The binder covers a largely hydrophobic surface on a DJ-1/PfpI family protein from Bacillota, where a short strand runs between helices. The starting design, a 93-residue minibinder, pairs one of its own strands with that strand and lays helices on either side.

Target sequence: MEQKNNAVLPVVDHAVKRHIPVGAICNAVNFMAENKYLDKIKHSGNTLDFMKSQAPHYNGEQNFIEKQAVCDSNIITANGSAALEFAKEILLLLKAKSENTVLDWYKLHKSGYYHE

Starting binder: LVPSKLSKKIANLLYNFLKDDFEVTFEFIEPYIDEDDGDLKYVAPKYKGKVDDDDYEIGDFEPSDMDNFDDDSKIILKITSGLQKLLLVIKPI

The predicted pose of the binder on its target:
């Protein structure tokens, strides 16, 4: 594997080390997995098989959860089809408004035009 | 400098939820190599409000800037496909 200076890594590493919330969605989750941010926390992503194929140094399979979005330890991960769920997890983590306000907003956006 | 569709969709969802109670700023952190010293540095187009192609200001960014927001500000670093880095900063109005 060619070693390349990844310009994203210094920003992400600083955020994680300082306990600043970080959210990653779609292919960005593979970046988090490859750089060992996900090995010991609950997380999601596109699929486990895809993540393993794209992140050869990933060692967090036992913590992979088949959900659209997951938040653990100030890190939010989501599959690429789940922009709404990703935003919901961000809003819950920020605690800028009440949990019920966020969940009501999510419910409206998710199912406002059909019922389940 | 152009946000992806996914990055814009997420930013707009967050903005629309937060805009009535918070000042919302999005910073799209872009790396570059400084020609004068060869070091990796960052600039960040800042959007106040909606992410729009022509409504931003460009400023310098260092990772340590994330440590210096005041007590009533909340921040989150968002990474989307293509490794676009979006710093969301909110502050009560």

All structures and binding outcomes here come from computation, and none has been measured. Each round swaps residues in the incumbent, the best binder so far, and compares the variant with it.

## Round 1

What does F17E + T80D do? Binder F17 rests among target L91, K97, T101, V102 and W105, while binder T80 touches target I25.

Result: The pair is predicted to be neutral, and the incumbent stays. Binder E17 keeps less of the packing but hydrogen-bonds to target W105, which may compensate. Binder D80 only grazes the target.

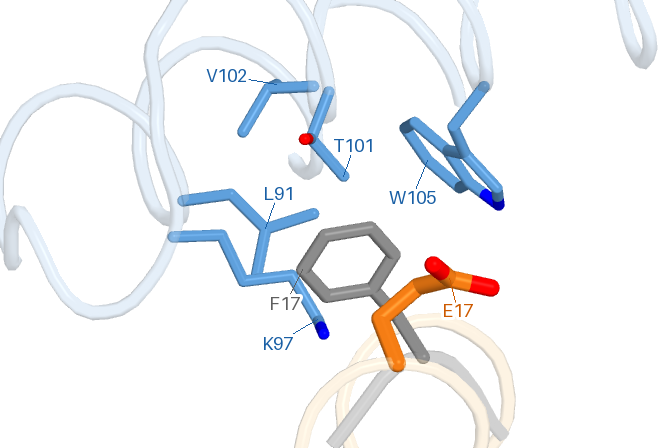
F17E near target L91, K97, T101, V102 and W105, with the old side chain gray, the new one orange and target residues blue. The close-ups each come from a single predicted structure, whose polar contacts are dashed; the discussion ignores those that don't recur across predictions.

## Round 2

How does F22I + S81A fare? Binder F22 lies against target A96 and K97, and binder S81 against target C26.

Result: The variant is a much poorer predicted binder. The pose shifts, binder I22 reaches only target A96, and binder A81 loses contact. Branched isoleucine may be a poor substitute for the broad ring.

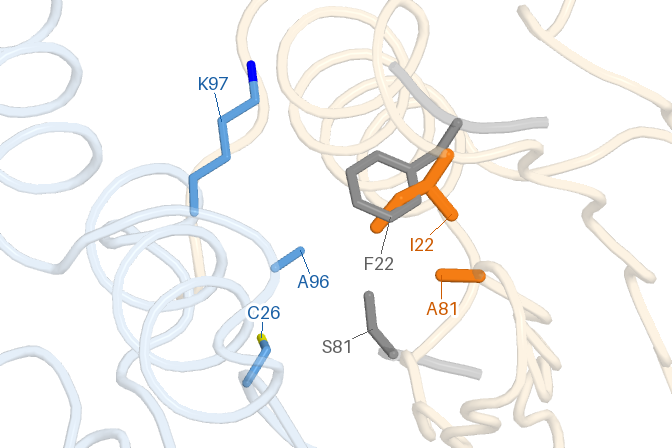
F22I + S81A with target C26, A96 and K97.

## Round 3

What follows from L13V + L14W + L40V + I79N? The binder's helical L13 and L14 flank target A87, and its L40 touches target A7. Binder I79 contacts target V12 and A28 while pairing backbones with target G23 and I25.

Result: A far weaker binder is expected. No reliable pose emerges. Bulky tryptophan could crowd the helix, or polar asparagine could be costly to bury, but neither is tested alone.

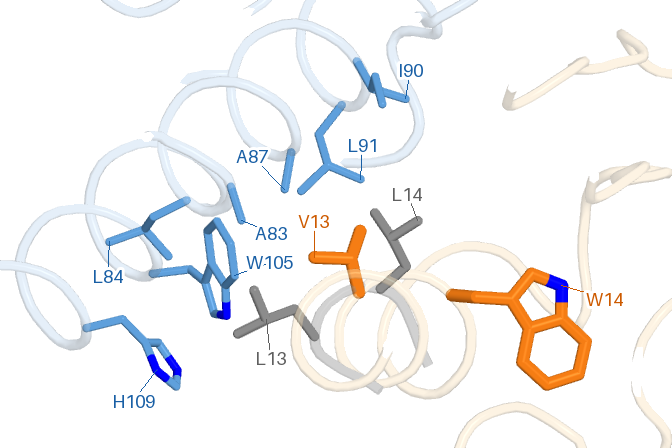
L13V + L14W with target residues including L84, A87, I90, L91 and W105.

## Round 4

What about I75M + I79R? Both sit in the binder's pairing strand, I75 against target I20 and I79 against target V12 and A28.

Result: These swaps are predicted to be deleterious. The binder shifts, and neither new residue keeps a steady contact. Long, charged arginine probably fits badly in this nonpolar spot.

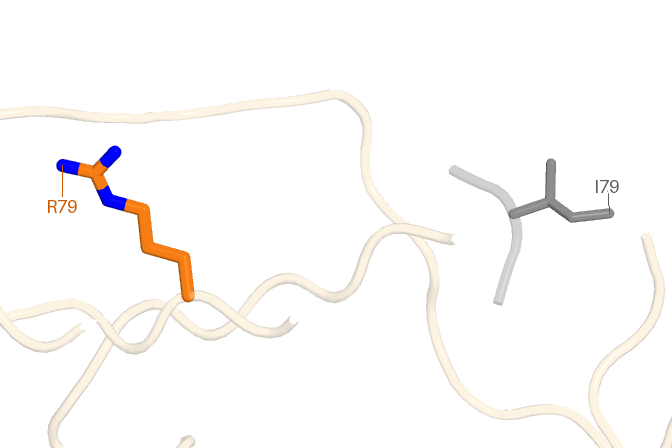
I79R, with the old binder laid onto the new pose and no target residue close enough to draw.

## Round 5

What happens with K9Y + I10E + L77M + T80L? Binder K9 touches target A83, and binder I10 meets target I25, A83 and F86. Binder L77 contacts target V11, V12 and V22, and binder T80 meets target I25.

Result: This is a far poorer predicted binder, with no dependable pose. Glutamate in the binder's hydrophobic helix face is a plausible cause, though the other swaps may contribute.

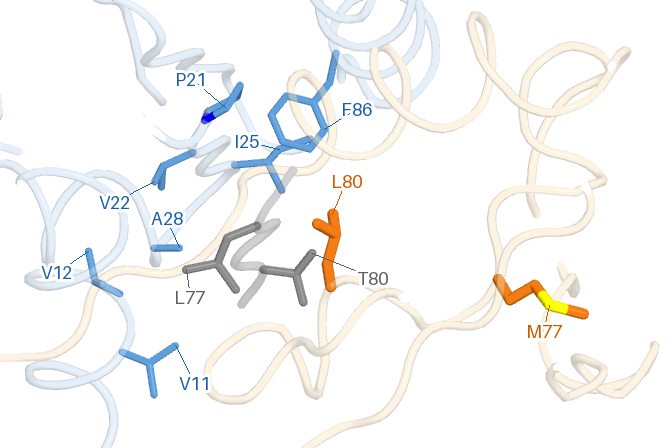
L77M + T80L laid onto the earlier pose, with target residues including V11, V12, V22 and I25.

## Round 6

How does L40I + M66L + S81P + K85P compare? Binder L40 touches target A7, and binder M66 meets target V11, H14 and A15. In a binder loop, S81 and K85 contact target C26 and V8 respectively.

Result: The variant is expected to be a stronger binder and becomes the incumbent. The partners stay much the same, though binder L66 no longer reaches target V11. Contacts do not explain the gain; the prolines may stiffen the loop in a useful shape.

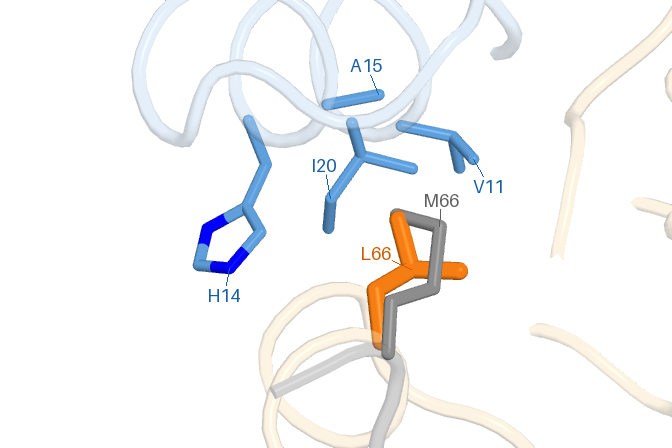
M66L with target V11, H14, A15 and I20.

## Round 7

What does P45I + I75K change? Binder P45 has no lasting target contact, while binder I75 leans on target I20.

Result: The pair is predicted to be beneficial and is carried forward. Binder K75 still meets target I20, and binder I45 stays off the interface. With contacts unchanged, one possibility is that replacing proline steadies a binder strand.

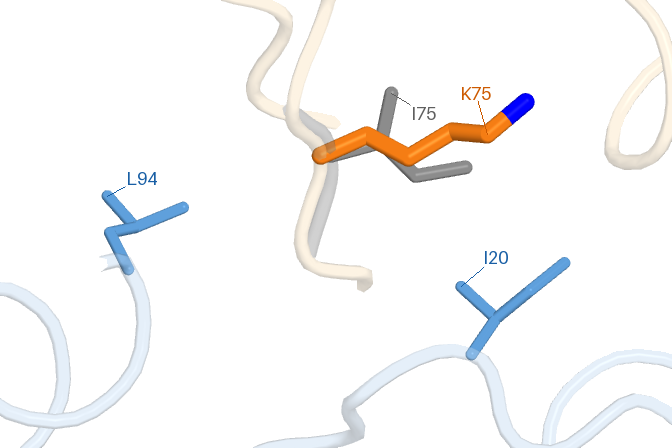
I75K with target I20 and L94.

## Round 8

What comes of F17I + F22Q + Y42F + I90M? Binder F17 and F22 flank target K97. Binder Y42 hydrogen-bonds to the backbone of target A7, and binder I90 grazes target L94 and A96.

Result: Expect a much weaker binder. In the shifted pose, binder I17 keeps most of its packing, but binder Q22 loses contact and binder F42 lacks the hydroxyl for that hydrogen bond. Either loss could loosen the fit.

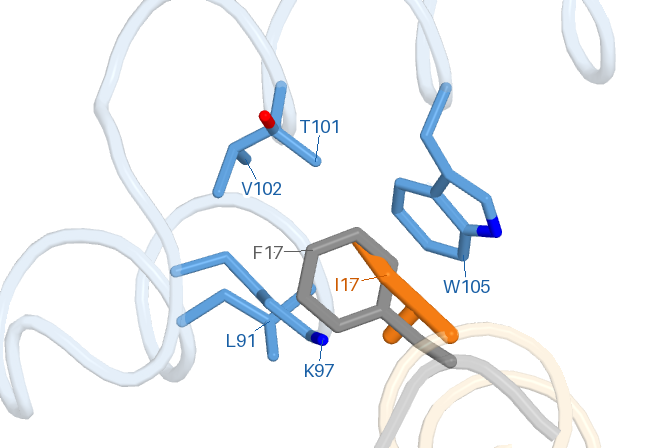
F17I with target L91, K97, T101, V102 and W105.

## Round 9

How does K9I + I33D + G38D + L83M fare? Binder K9 meets target A83, and binder L83 touches target K4, N5, A28 and F31. Binder I33 and G38 make no steady target contact.

Result: The set is predicted to be strongly deleterious. The binder docks differently, placing its M83 by target A96. Aspartates in the binder's strands might disturb its sheet, but the contacts cannot show this.

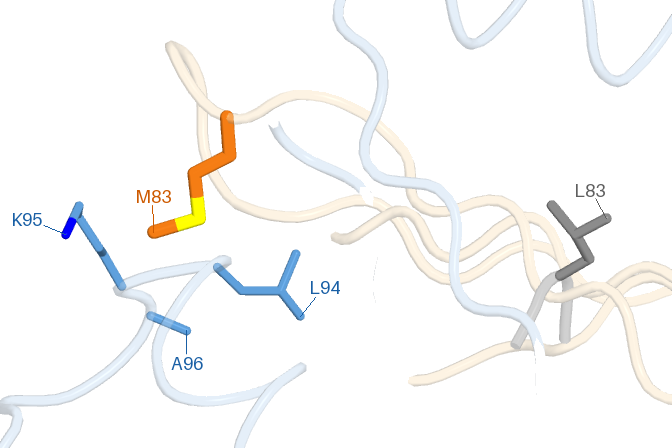
L83M with target L94, K95 and A96, the old binder laid onto the new pose.

## Round 10

What does F22M + I76V do? Binder F22 covers target A96 and K97, while binder I76 nestles against target P21, I90 and L94.

Result: A much poorer predicted binder emerges. The pose moves, binder M22 retains only target A96, and binder V76 loses steady contact. Both swaps stay hydrophobic, so shape and size seem to matter here.

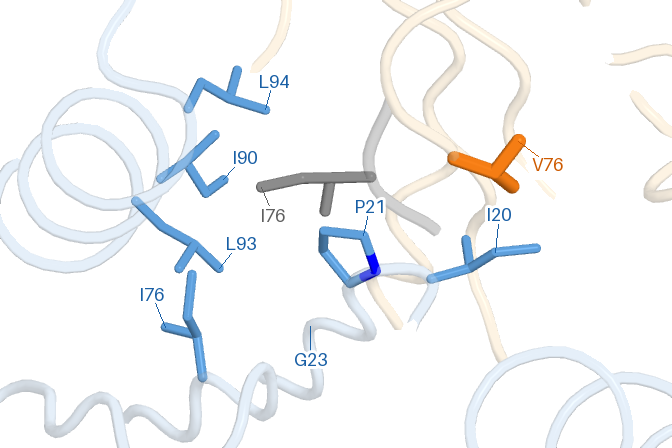
I76V with target residues including P21, I90 and L94.

## Round 11

What follows from F22D + P63E + P81S + L83M? Binder F22 meets target A96 and K97, and binder P63 meets target P10, V11 and H14. Binder P81 touches target C26, and binder L83 contacts include target A28 and F31.

Result: The variant is expected to be a far weaker binder. As the pose shifts, binder D22 and E63 lose contact and the swapped loop residues merely brush the target. Carboxylates probably replace these nonpolar rings poorly.

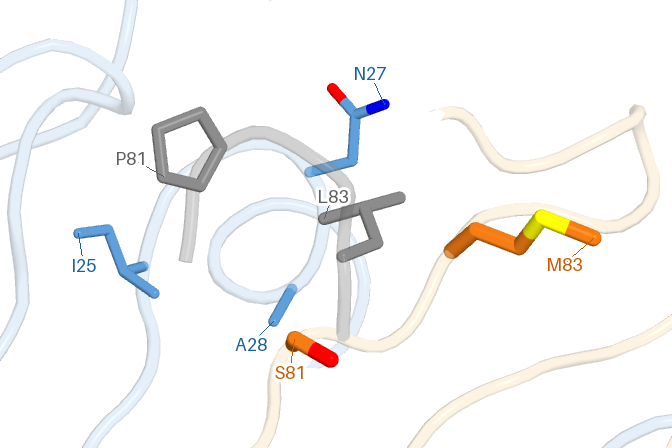
L83M + P81S with target I25, N27 and A28, the old binder laid onto the new pose.

## Round 12

What about K9R + F22I + P31D + L88M? Binder K9 touches target A83, binder F22 target A96 and K97, and binder P31 target A7. Binder L88 skims target I90 and L94.

Result: The predicted effect is strongly deleterious. The pose shifts; binder R9 keeps its partner, but binder I22 misses target K97 and binder D31 loses target A7. Every variant replacing binder F22 has fared much worse, suggesting the ring matters, though it is never swapped alone.

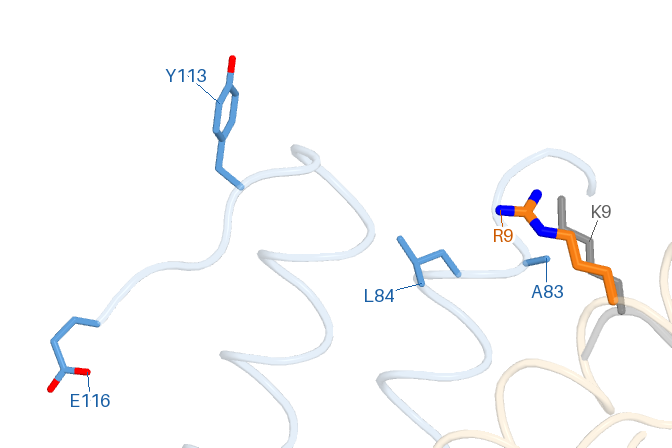
K9R with target A83, L84, Y113 and E116.

## Round 13

How does E30R + E35D + K78I + L83M compare? Binder E30 and E35 lack steady target contacts. Binder K78 lies on target F86, and binder L83 on target K4, N5, A28 and F31.

Result: This is a better predicted binder and the new incumbent. Binder I78 reaches target I90 as well as F86, plausibly suiting that greasy patch better than lysine. Binder M83 trades target K4 for V8, but it also appears in rounds 9 and 11, so its share is uncertain.

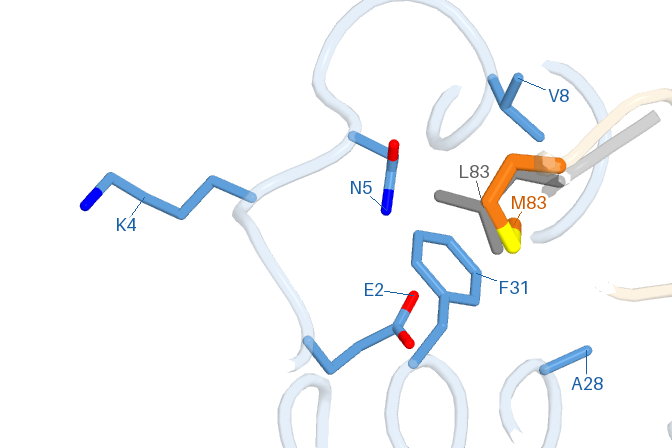
L83M with target residues including N5, V8, A28 and F31.

## Round 14

What happens with P3L + K50N + E62S + P81K? Of these binder loop residues, only P81 steadily touches the target, at C26.

Result: The swaps are predicted to be neutral and are not kept. Binder K81 still meets target C26, so proline appears dispensable there.

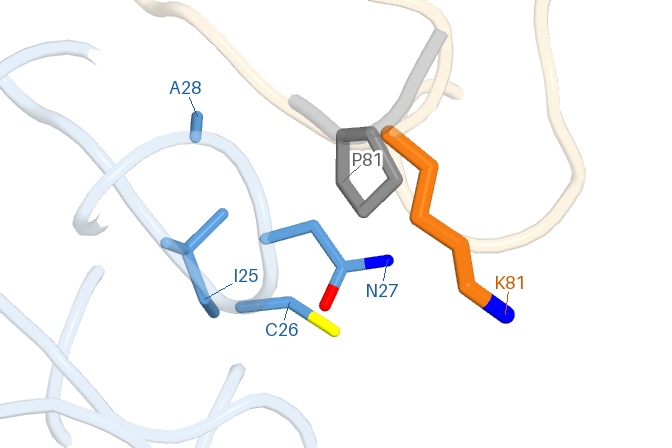
P81K with target I25, C26, N27 and A28.

## Round 15

What does L14F + K75L + I76Y + L77K change? Binder L14 contacts target A87, I90 and L91. Along the binder's pairing strand, K75 meets target I20, I76 meets target P21, V22, I90 and L94, and L77 meets target V11 and V12.

Result: A weaker binder is expected. Binder F14 keeps its partners, but the strand residues largely disengage, and binder K77 loses the backbone pairing. Tyrosine may be too large and lysine too polar for these sites.

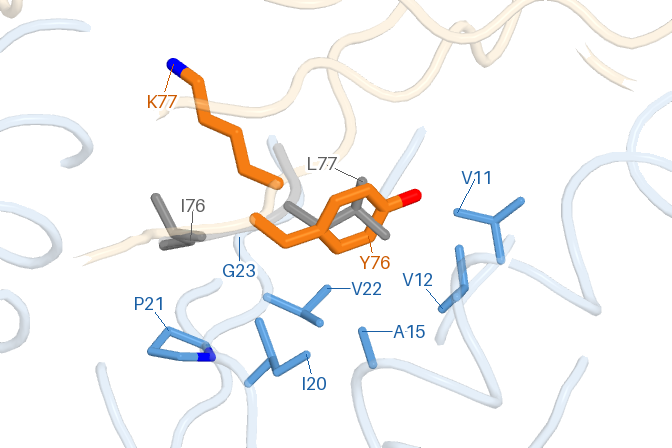
I76Y + L77K with target residues including V11, V12, P21, V22 and G23.

## Round 16

How does L14F + F69V + K75H + I79V fare? Binder L14 meets target A87, I90 and L91, binder K75 meets target I20, and binder F69 has no steady partner. Binder I79 contacts target V12, V22, A24 and A28.

Result: The set is predicted to be neutral, leaving the incumbent in place. Binder F14 and H75 keep their partners. Binder V79 packs only against target A28 but preserves the backbone pairing, which may be why it is tolerated.

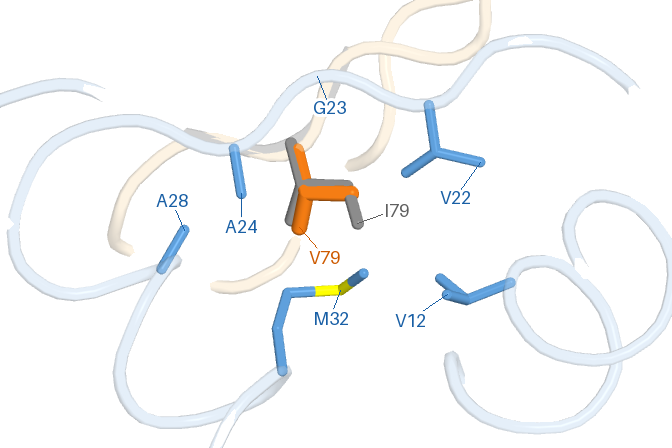
I79V with target V12, V22, G23, A24, A28 and M32.

## What this target wants

The best design comes from round 13 and includes the swaps of rounds 6 and 7. It is a far better predicted binder than the start, with a confidently modelled interface.

Final binder: LVPSKLSKKIANLLYNFLKDDFEVTFEFIRPYIDDDDGDIKYVAIKYKGKVDDDDYEIGDFEPSDLDNFDDDSKKILIITPGMQPLLLVIKPI

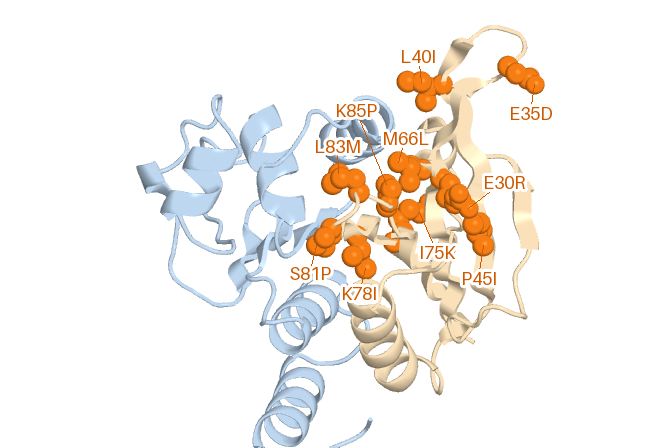
The final complex, with the target pale blue, the binder pale orange and side chains that differ from the start as orange spheres.

The predictions favor a binder strand whose positions 77 and 79 pair with the backbone of target P21, G23 and I25. Its side chains are best kept aliphatic: isoleucine at 76 and 78, leucine at 77, and isoleucine or valine at 79. Binder position 75 accepts lysine or histidine.

They also favor hydrophobic binder residues at 10, 13 and 14 over the target helix bearing F86, A87 and I90, and phenylalanine at binder 22 beside target A96 and K97. Binder position 17 can tolerate glutamate. Across the strand, the best design keeps binder Y42, P63 and D67 against target A7, V11 and R18 respectively, with its M83 and P85 on target V8.

The patterns to avoid, as far as grouped swaps can show, are replacing binder F22, resizing binder I76, and putting charged or polar side chains at binder positions 10, 77 and 79.